The target was a protein containing a DUF2591 domain, and the sequence used may represent just one domain of it. The binder was a helical miniprotein of 66 residues.

Target sequence: MSTVEMKTADLIGPALDWAVAVIEGYDLMKHPFRRAFIPNFGYCDYSPSTNWNFGGPLIEKYKLDIGAPMENIPGQWNANTEWGHPMGTPGPTALIAACRAIVREWLGEIVSVPAELISMGGTE

Starting binder: SREERDRKKVREELEFAKEVLSDEDFQKFYKQFEELAKKIGNPRVAIRLVFKINYRFVREKYEAKQ

Co-folded model of the target and the binder:
């Protein structure tokens, strides 16, 4: 399986969802990928970074401190764990910040992401 | 213990602020921390609040060093 190292701070979309899934114990790389059996939801797409049904429970589970942007400053949602870096983890939405904060805590600042999950143009 | 981990974390976060801020700005930051820690009675909560109050200022200085 080919992988690409990415900064946790840059994770978005399927790559971010996959990283959260690894922490939660779901294998999203099976066919069809991005799907797994999720307790209480059945076999479905797991997208905690965009779907509140999956992301919201993570905020409670990981006891995340969530900060909204002040006065329309773009990309300034912030999430933090109890023991995380004092500046927290930014993201363009509450769920993206939350998921990045979880991934940073459990997998670190750099994550090796399956290349299939990276949204790249057809140049490779 | 939890108390020891809290004290260690507070020390680490203060050291981060000291590394990022000028001596003058750190003294102001530390004064805010002391006042909040006394009022709240919990230095672990106080340090997180001081970082929230000063978030944009500290982030600006932190990013300038990256």
């Amino acid at each position: 399986m080919s992988t690409v190292e990415m900064k946790t701070a840059d994770l978005i979309g399927p790559a971010l969802d996959w990283a959260v899934a690894v922490i939660e114990g779901y294998d999203l790389m099976k066919h069809p990928f991005r799907r797994a059996f999720i307790p209480n939801f059945g076999y479905c797409d797991y997208s905690p970074s965009t779907n509140w049904n999956f992301g919201g429970p993570l905020i409670e589970k990981y006891k995340l401190d969530i900060g909204a942007p002040m006065e329309n400053i773009p990309g300034q949602w912030n999430a933090n764990t109890e023991w995380g870096h004092p500046m927290g983890t930014p993201g363009p939405t509450a769920l993206i910040a939350a998921c990045r904060a979880i991934v940073r805590e459990w997998l670190g600042e750099i994550v090796s992401v399956p290349a299939e999950l990276i949204s790249m143009g057809g140049t490779e | 213990s939890r108390e020891e981990r809290d004290r260690k974390k507070v020390r680490e976060e203060l050291e981060f602020a000291k590394e990022v801020l000028s001596d003058e700005d750190f003294q102001k930051f530390y004064k805010q921390f002391e006042e909040l820690a006394k009022k709240i009675g919990n230095p672990r909560v106080a340090i997180r609040l001081v970082f929230k109050i000063n978030y944009r200022f500290v982030r600006e200085k932190y990013e300038a060093k990256q």

The site combined strand residues, including Asp65, Asn78 and Asn80, with two loop regions, one bearing Met70, Asn72 and Ile73 and the other running from Thr81 to Met87. The binder faced it with its first and third helices. Below, residues numbered 65 or higher belong to the target, and lower numbers to the binder.

All structures and outcomes here were computed, with none measured in the lab. Each mutant was built from and compared with the reference, meaning the best design so far.

The first mutant was Arg44Phe, in the third helix, where the arginine donated a hydrogen bond to the backbone of the target's Glu82. It was predicted to bind much more weakly. The model could no longer place the binder reliably. A phenyl ring has no hydrogen bond donor, so the loss of that backbone link probably contributed.

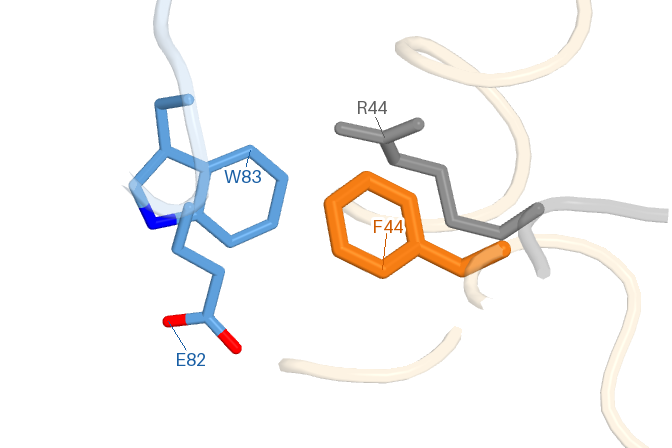
Arg44Phe beside Glu82 and Trp83, with the old side chain in gray, the new one in orange and target residues in blue. These views use one predicted model apiece and draw its polar contacts as dashes; the description keeps to bonds found in a majority of the models.

Arg2Tyr changed a residue at the start of the first helix that formed a salt bridge with Glu82 and lay against Trp83. Predicted binding was weaker. The tyrosine made no consistent contact with the target, suggesting that an aromatic ring could not stand in for a long, charged side chain here.

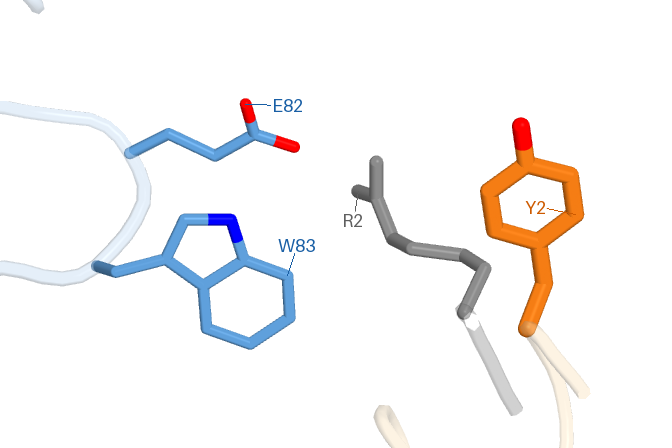
Arg2Tyr near the target's Glu82 and Trp83.

Further along that helix, Phe16Ser replaced a ring that rested on His85, Pro86 and Met87. This mutant was predicted to bind more weakly, and its position on the target became uncertain. Serine is small and polar, and presumably left this largely nonpolar patch uncovered.

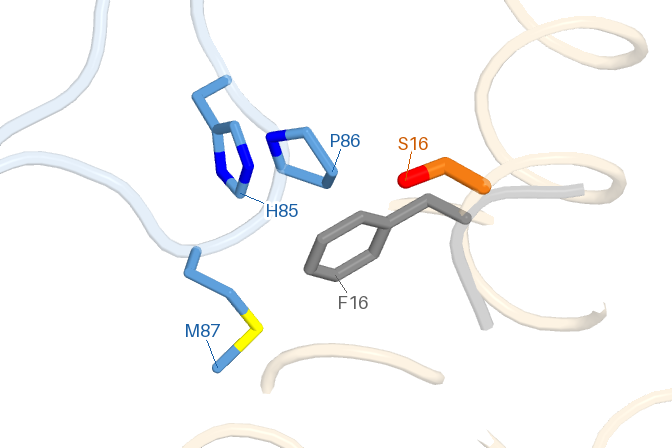
Phe16Ser with the target's His85, Pro86 and Met87.

Tyr55Gly removed a third-helix side chain that hydrogen bonded to Asn78 and touched Met87. The prediction was for weaker binding. No dependable arrangement of the complex emerged. Glycine can supply neither contact, and its flexibility may also have loosened the helix.

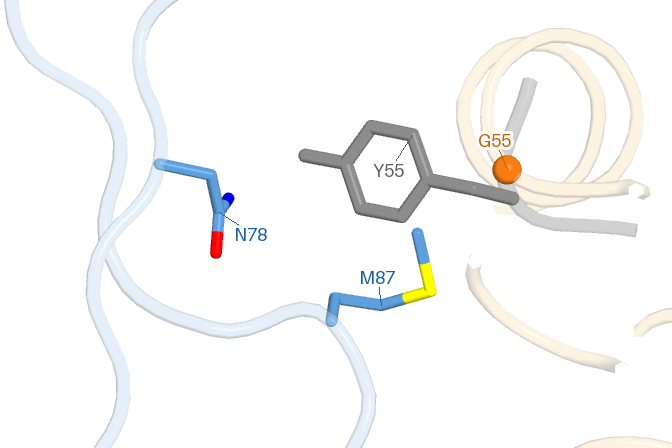
Tyr55Gly next to the target's Asn78 and Met87.

Glu13Phe put an aromatic ring in place of a first-helix glutamate that leaned on Pro86. Predicted binding was essentially unchanged, and the reference stayed. The ring reached Trp83 as well as Pro86, but the binder's Arg2 and Arg5 lost their packing with Trp83, among other rearrangements. The gains and losses may simply have cancelled.

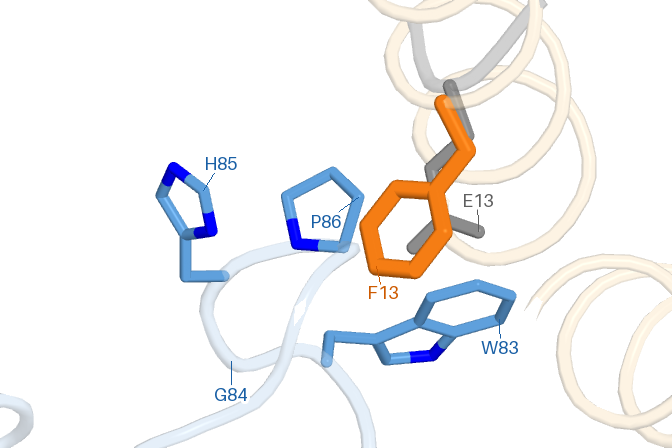
Glu13Phe alongside the target loop from Trp83 to Pro86.

At the same position, Glu13Asp kept the charge but shortened the side chain touching Pro86. The mutant was predicted to bind more tightly and became the reference. Asp13 still touched Pro86, while the binder's Arg48 gave up a hydrogen bond to the Gly84 backbone and gained a salt bridge with Asp65. The benefit may therefore have been indirect, coming from a small shift in how the helices sat.

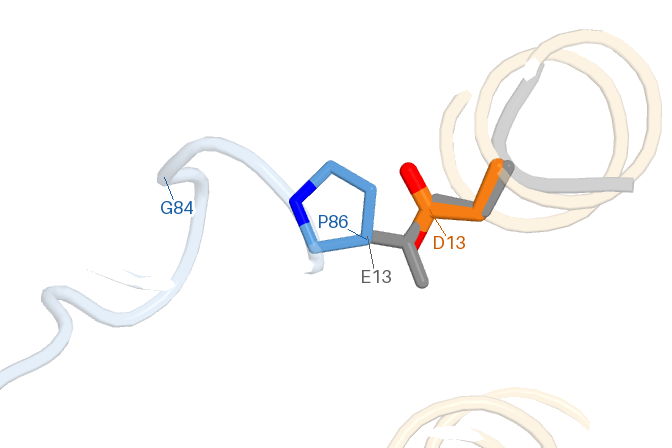
Glu13Asp near the target's Gly84 and Pro86.

The next mutant combined Phe16Ile, Arg56Lys and Val58Ala. Phe16 covered His85, Pro86 and Met87, Arg56 grazed Met70 and Asn72, and Val58 touched Met87. Together, the substitutions were predicted to weaken binding greatly. Ile16 no longer reached Met87, Lys56 only brushed Asn72, and Ala58 kept its contact. Thinner coverage of Met87 was a plausible cause, though no single substitution could be blamed.

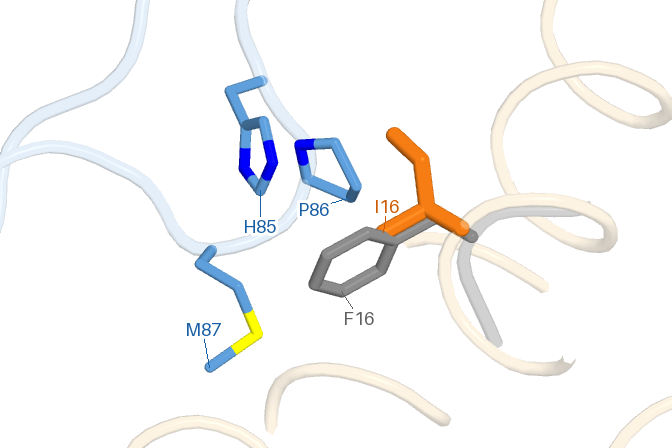
Phe16Ile, one of this mutant's substitutions, with His85, Pro86 and Met87.

Tyr55Gly was then tried in the Asp13 reference, where the tyrosine touched Met70 and Met87 and hydrogen bonded to Asn78. It was again predicted to bind more weakly. This time the complex could be modelled, with Gly55 only just reaching Met87. A new hydrogen bond from the binder's Arg59 to the Met87 backbone apparently did not make up for the missing ring.

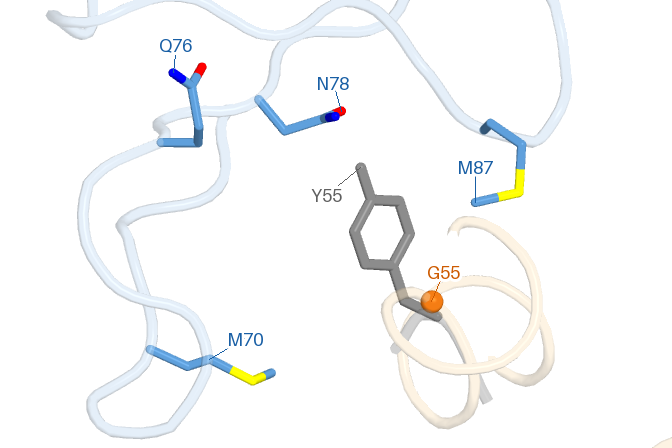
Tyr55Gly among the target's Met70, Gln76, Asn78 and Met87.

Arg5Glu, Lys9Arg and Phe16Leu came together in the first helix. Arg5 and Lys9 both lay against Trp83, Lys9 also hydrogen bonded to the Trp83 and Gly84 backbone, and Phe16 sat on His85, Pro86 and Met87. Much weaker binding was predicted, and the binder found no trustworthy placement. Reversing a charge near the acidic Glu82 may have hurt, as may losing the ring, but the effects could not be separated.

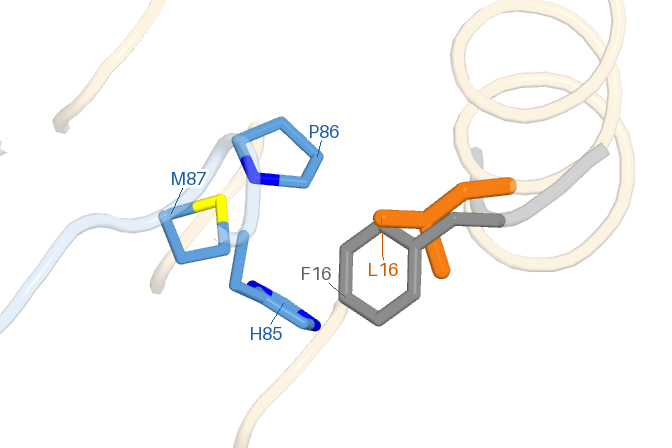
Phe16Leu, one of this mutant's substitutions, facing His85, Pro86 and Met87.

In the third helix, Lys52Arg altered a residue that formed a salt bridge with Asp65. This mutant was predicted to bind more tightly, and it took over as the reference. Arg52 left Asp65, instead hydrogen bonding to the Ala68 backbone and lying against Met70 and Asn78. The binder's Arg56 also gained a hydrogen bond to the Asn72 backbone. Arginine's longer reach and flat guanidinium group probably suited this surface, while Arg48 remained available to pair with Asp65.

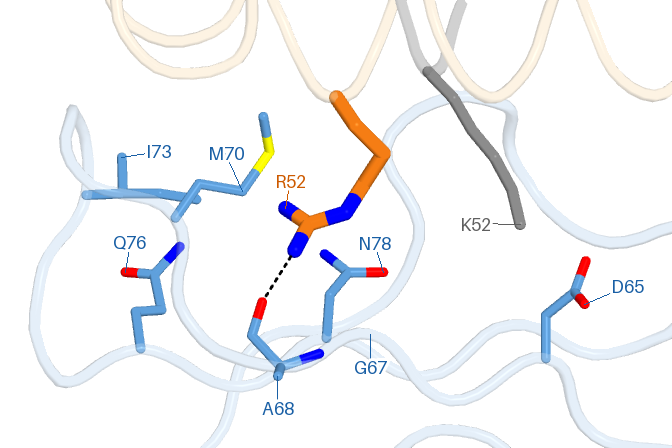
Lys52Arg with nearby target residues, including Asp65, Ala68, Met70 and Asn78.

Another mutant carried Arg2Asp, Asp13Asn and Arg56Ala. The old residues provided, respectively, contacts with Glu82 and Trp83, packing against Pro86, and the hydrogen bond to Asn72. Predicted binding fell sharply, and the model could not settle on a complex. Asp2 could have repelled Glu82, and an alanine side chain cannot hydrogen bond, but each substitution's share remained unknown.

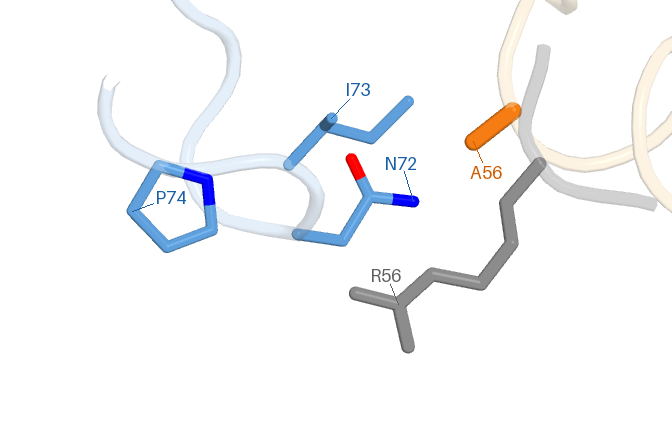
Arg56Ala, one of this mutant's substitutions, near Asn72, Ile73 and Pro74.

Tyr55Pro replaced the tyrosine, which now rested on Ile73 and Met87. The result was predicted to bind far more weakly. Pro55 touched only Met70, and the binder's Arg48 lost its contacts with Asn80 and the Glu82 backbone. Proline lacks the amide hydrogen that a helix needs, so it may have distorted the third helix besides removing the aromatic ring.

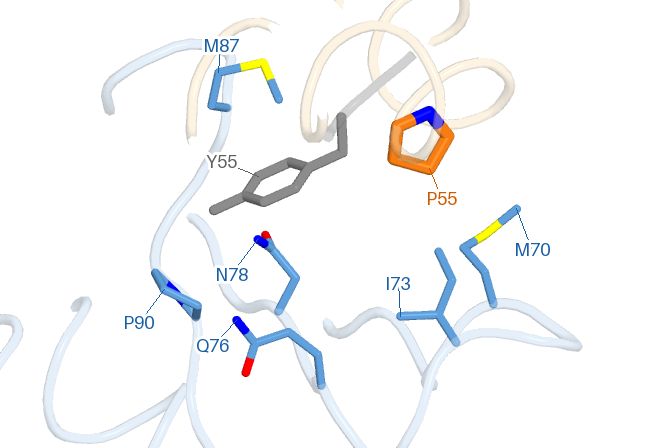
Tyr55Pro with surrounding target residues, including Met70, Ile73 and Met87.

Arg44Glu reversed the charge of a residue that hydrogen bonded to the Glu82 backbone and by now also touched Trp83. It was predicted to bind more weakly. Glu44 held no lasting contact with the target. Like the phenylalanine tried earlier, glutamate cannot donate a side-chain hydrogen bond, which suggested that this position needed a donor.

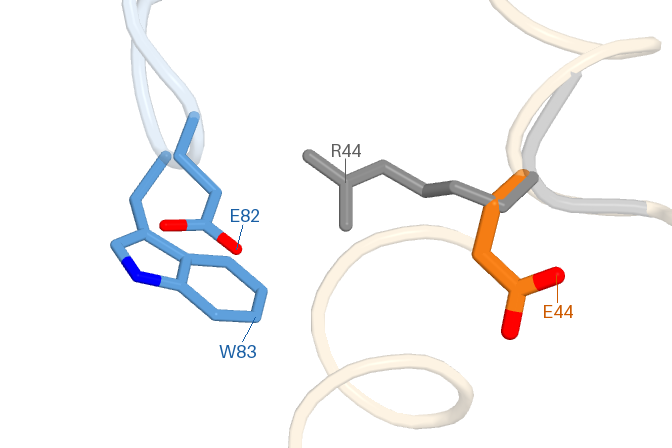
Arg44Glu beside the target's Glu82 and Trp83.

Lys9Glu made a similar reversal in the first helix, where the lysine lay along Trp83 and hydrogen bonded to the Gly84 backbone. The model predicted much weaker binding. Glu9 still touched Trp83, but the hydrogen bond was gone. Backbone carbonyl oxygens carry partial negative charge, so this loop likely welcomed an ammonium group and disfavored a carboxylate.

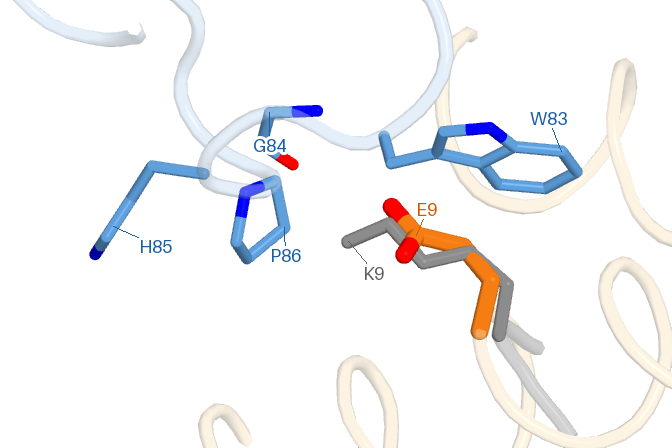
Lys9Glu against the target loop from Trp83 to Pro86.

Arg52Ile exchanged the arginine contacting Ala68, Met70 and Asn78 for a branched hydrophobic residue. Binding was predicted to be far weaker. Ile52 did not engage the target consistently, and the binder's Arg44 and Arg48 also lost contacts. Despite the nearby methionine, hydrophobicity seemed a poor substitute for length and a polar tip.

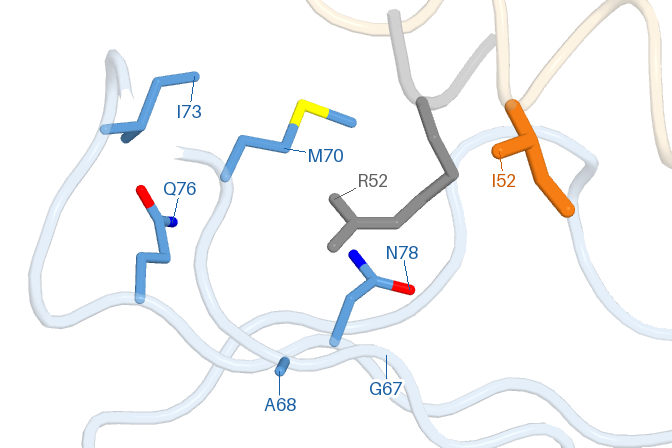
Arg52Ile with nearby target residues, including Ala68, Met70 and Asn78.

Tyr55Phe removed only the hydroxyl from the ring that touched Ile73 and Met87. This mutant was predicted to bind much more weakly. Phe55 contacted Met70 and Met87, while the binder's Arg2, Arg48 and Arg52 lost packing with Trp83, Asn80 and Asn78, respectively. The hydroxyl may have helped position the ring, but the earlier hydrogen bond to Asn78 was not seen in this reference, so the contacts did not fully explain so large an effect.

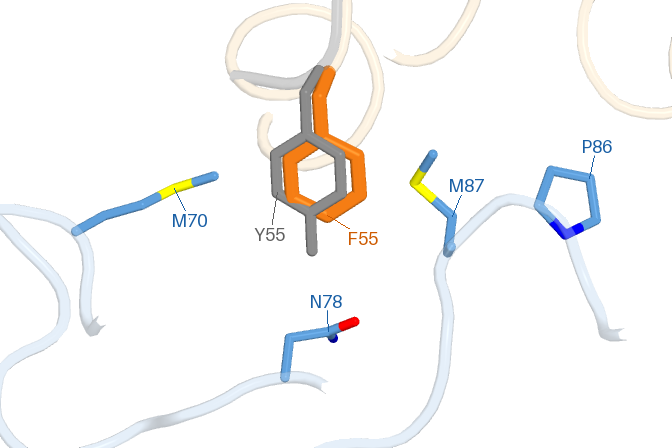
Tyr55Phe with Met70, Asn78, Pro86 and Met87, the old binder overlaid on the new pose.

Back in the first helix, Arg5Tyr changed a side chain that lay against Trp83. The mutant was predicted to bind more weakly. Tyr5 touched Trp83 too, so the contacts offered no clear reason, although losing positive charge near Glu82 was one possibility.

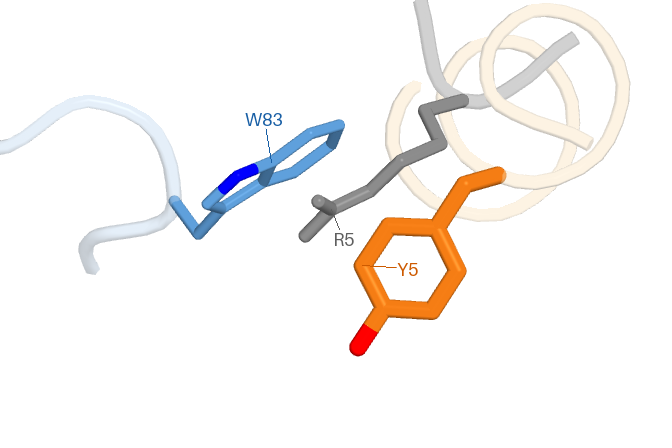
Arg5Tyr next to the target's Trp83.

Asp6Ala, Arg56Asn and Tyr62Met were introduced together. Asp6 just brushed Trp83, Arg56 hydrogen bonded to the Asn72 backbone, and Tyr62 had no regular partner on the target. Tighter binding was predicted, and all three were carried into a new reference. Ala6 still only skimmed Trp83, Asn56 kept the hydrogen bond, and Met62 packed against Met87, which Phe16 no longer touched. The backbone of Arg52 also gained a hydrogen bond to Asn72. The methionine contact and the removal of an acid near Glu82 could both have helped, but neither was tested alone.

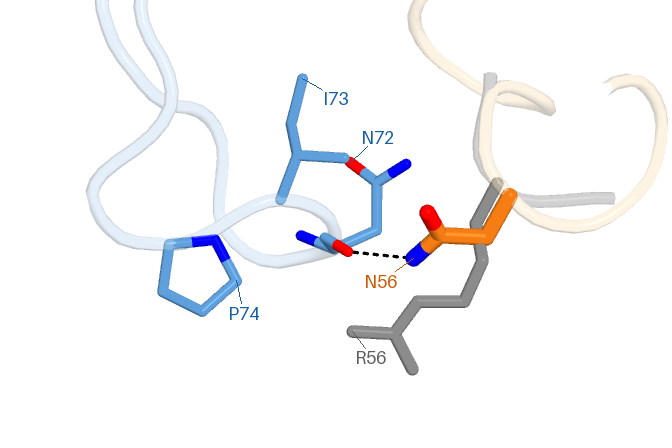
Arg56Asn, one of this mutant's substitutions, near Asn72, Ile73 and Pro74.

Lys8Arg, Arg11Lys and Arg52Lys each swapped one basic residue for the other. Lys8 and Arg11 made no persistent target contact, whereas Arg52 touched Gly67, Met70 and Asn78 and hydrogen bonded to Ala68 and Asn72. The combination was predicted to bind more weakly. Positions 8 and 11 stayed clear of the target, and Lys52 traded the arginine's contacts for the old salt bridge with Asp65. Position 52 was the likeliest cause, in agreement with the earlier single substitution there.

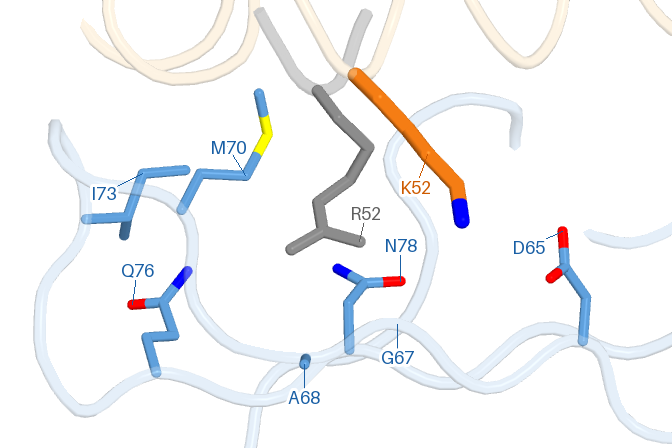
Arg52Lys, one of this mutant's substitutions, with target residues including Asp65, Ala68, Met70 and Asn78.

The best design overall carried Asp6Ala, Glu13Asp, Lys52Arg, Arg56Asn and Tyr62Met. It was predicted to bind much more tightly than the starting binder, with a confidently modelled interface.

Final binder: SREERARKKVREDLEFAKEVLSDEDFQKFYKQFEELAKKIGNPRVAIRLVFRINYNFVREKMEAKQ

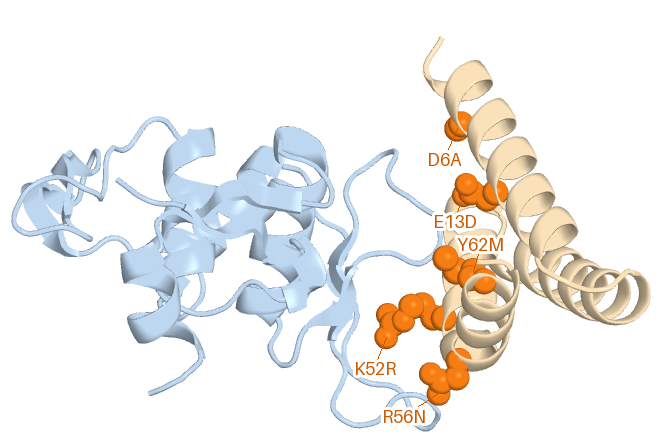
The final complex, with the target in pale blue, the binder in pale orange and side chains that differ from the start as orange spheres.

Around the target's Glu82, Trp83 and Gly84, the predictions favored long, basic side chains at binder positions 2, 5, 9 and 44, able to lie along the tryptophan or reach the acid and the loop backbone. Near Pro86 they favored a short aspartate at 13 and a large ring at 16. Phe51, Val58 and Met62 provided nonpolar cover for Met87, though none was varied alone.

In the third helix, the predictions favored arginine at 52 over lysine or isoleucine, and tyrosine at 55 over every alternative tried. The untested Arg48 linked Asp65 to the loop backbone, and asparagine at 56 could hydrogen bond to Asn72. By these predictions, a binder should avoid acidic or aromatic replacements for the basic residues facing the Glu82 loop, a small polar residue at 16, and any loss of the ring or hydroxyl at 55.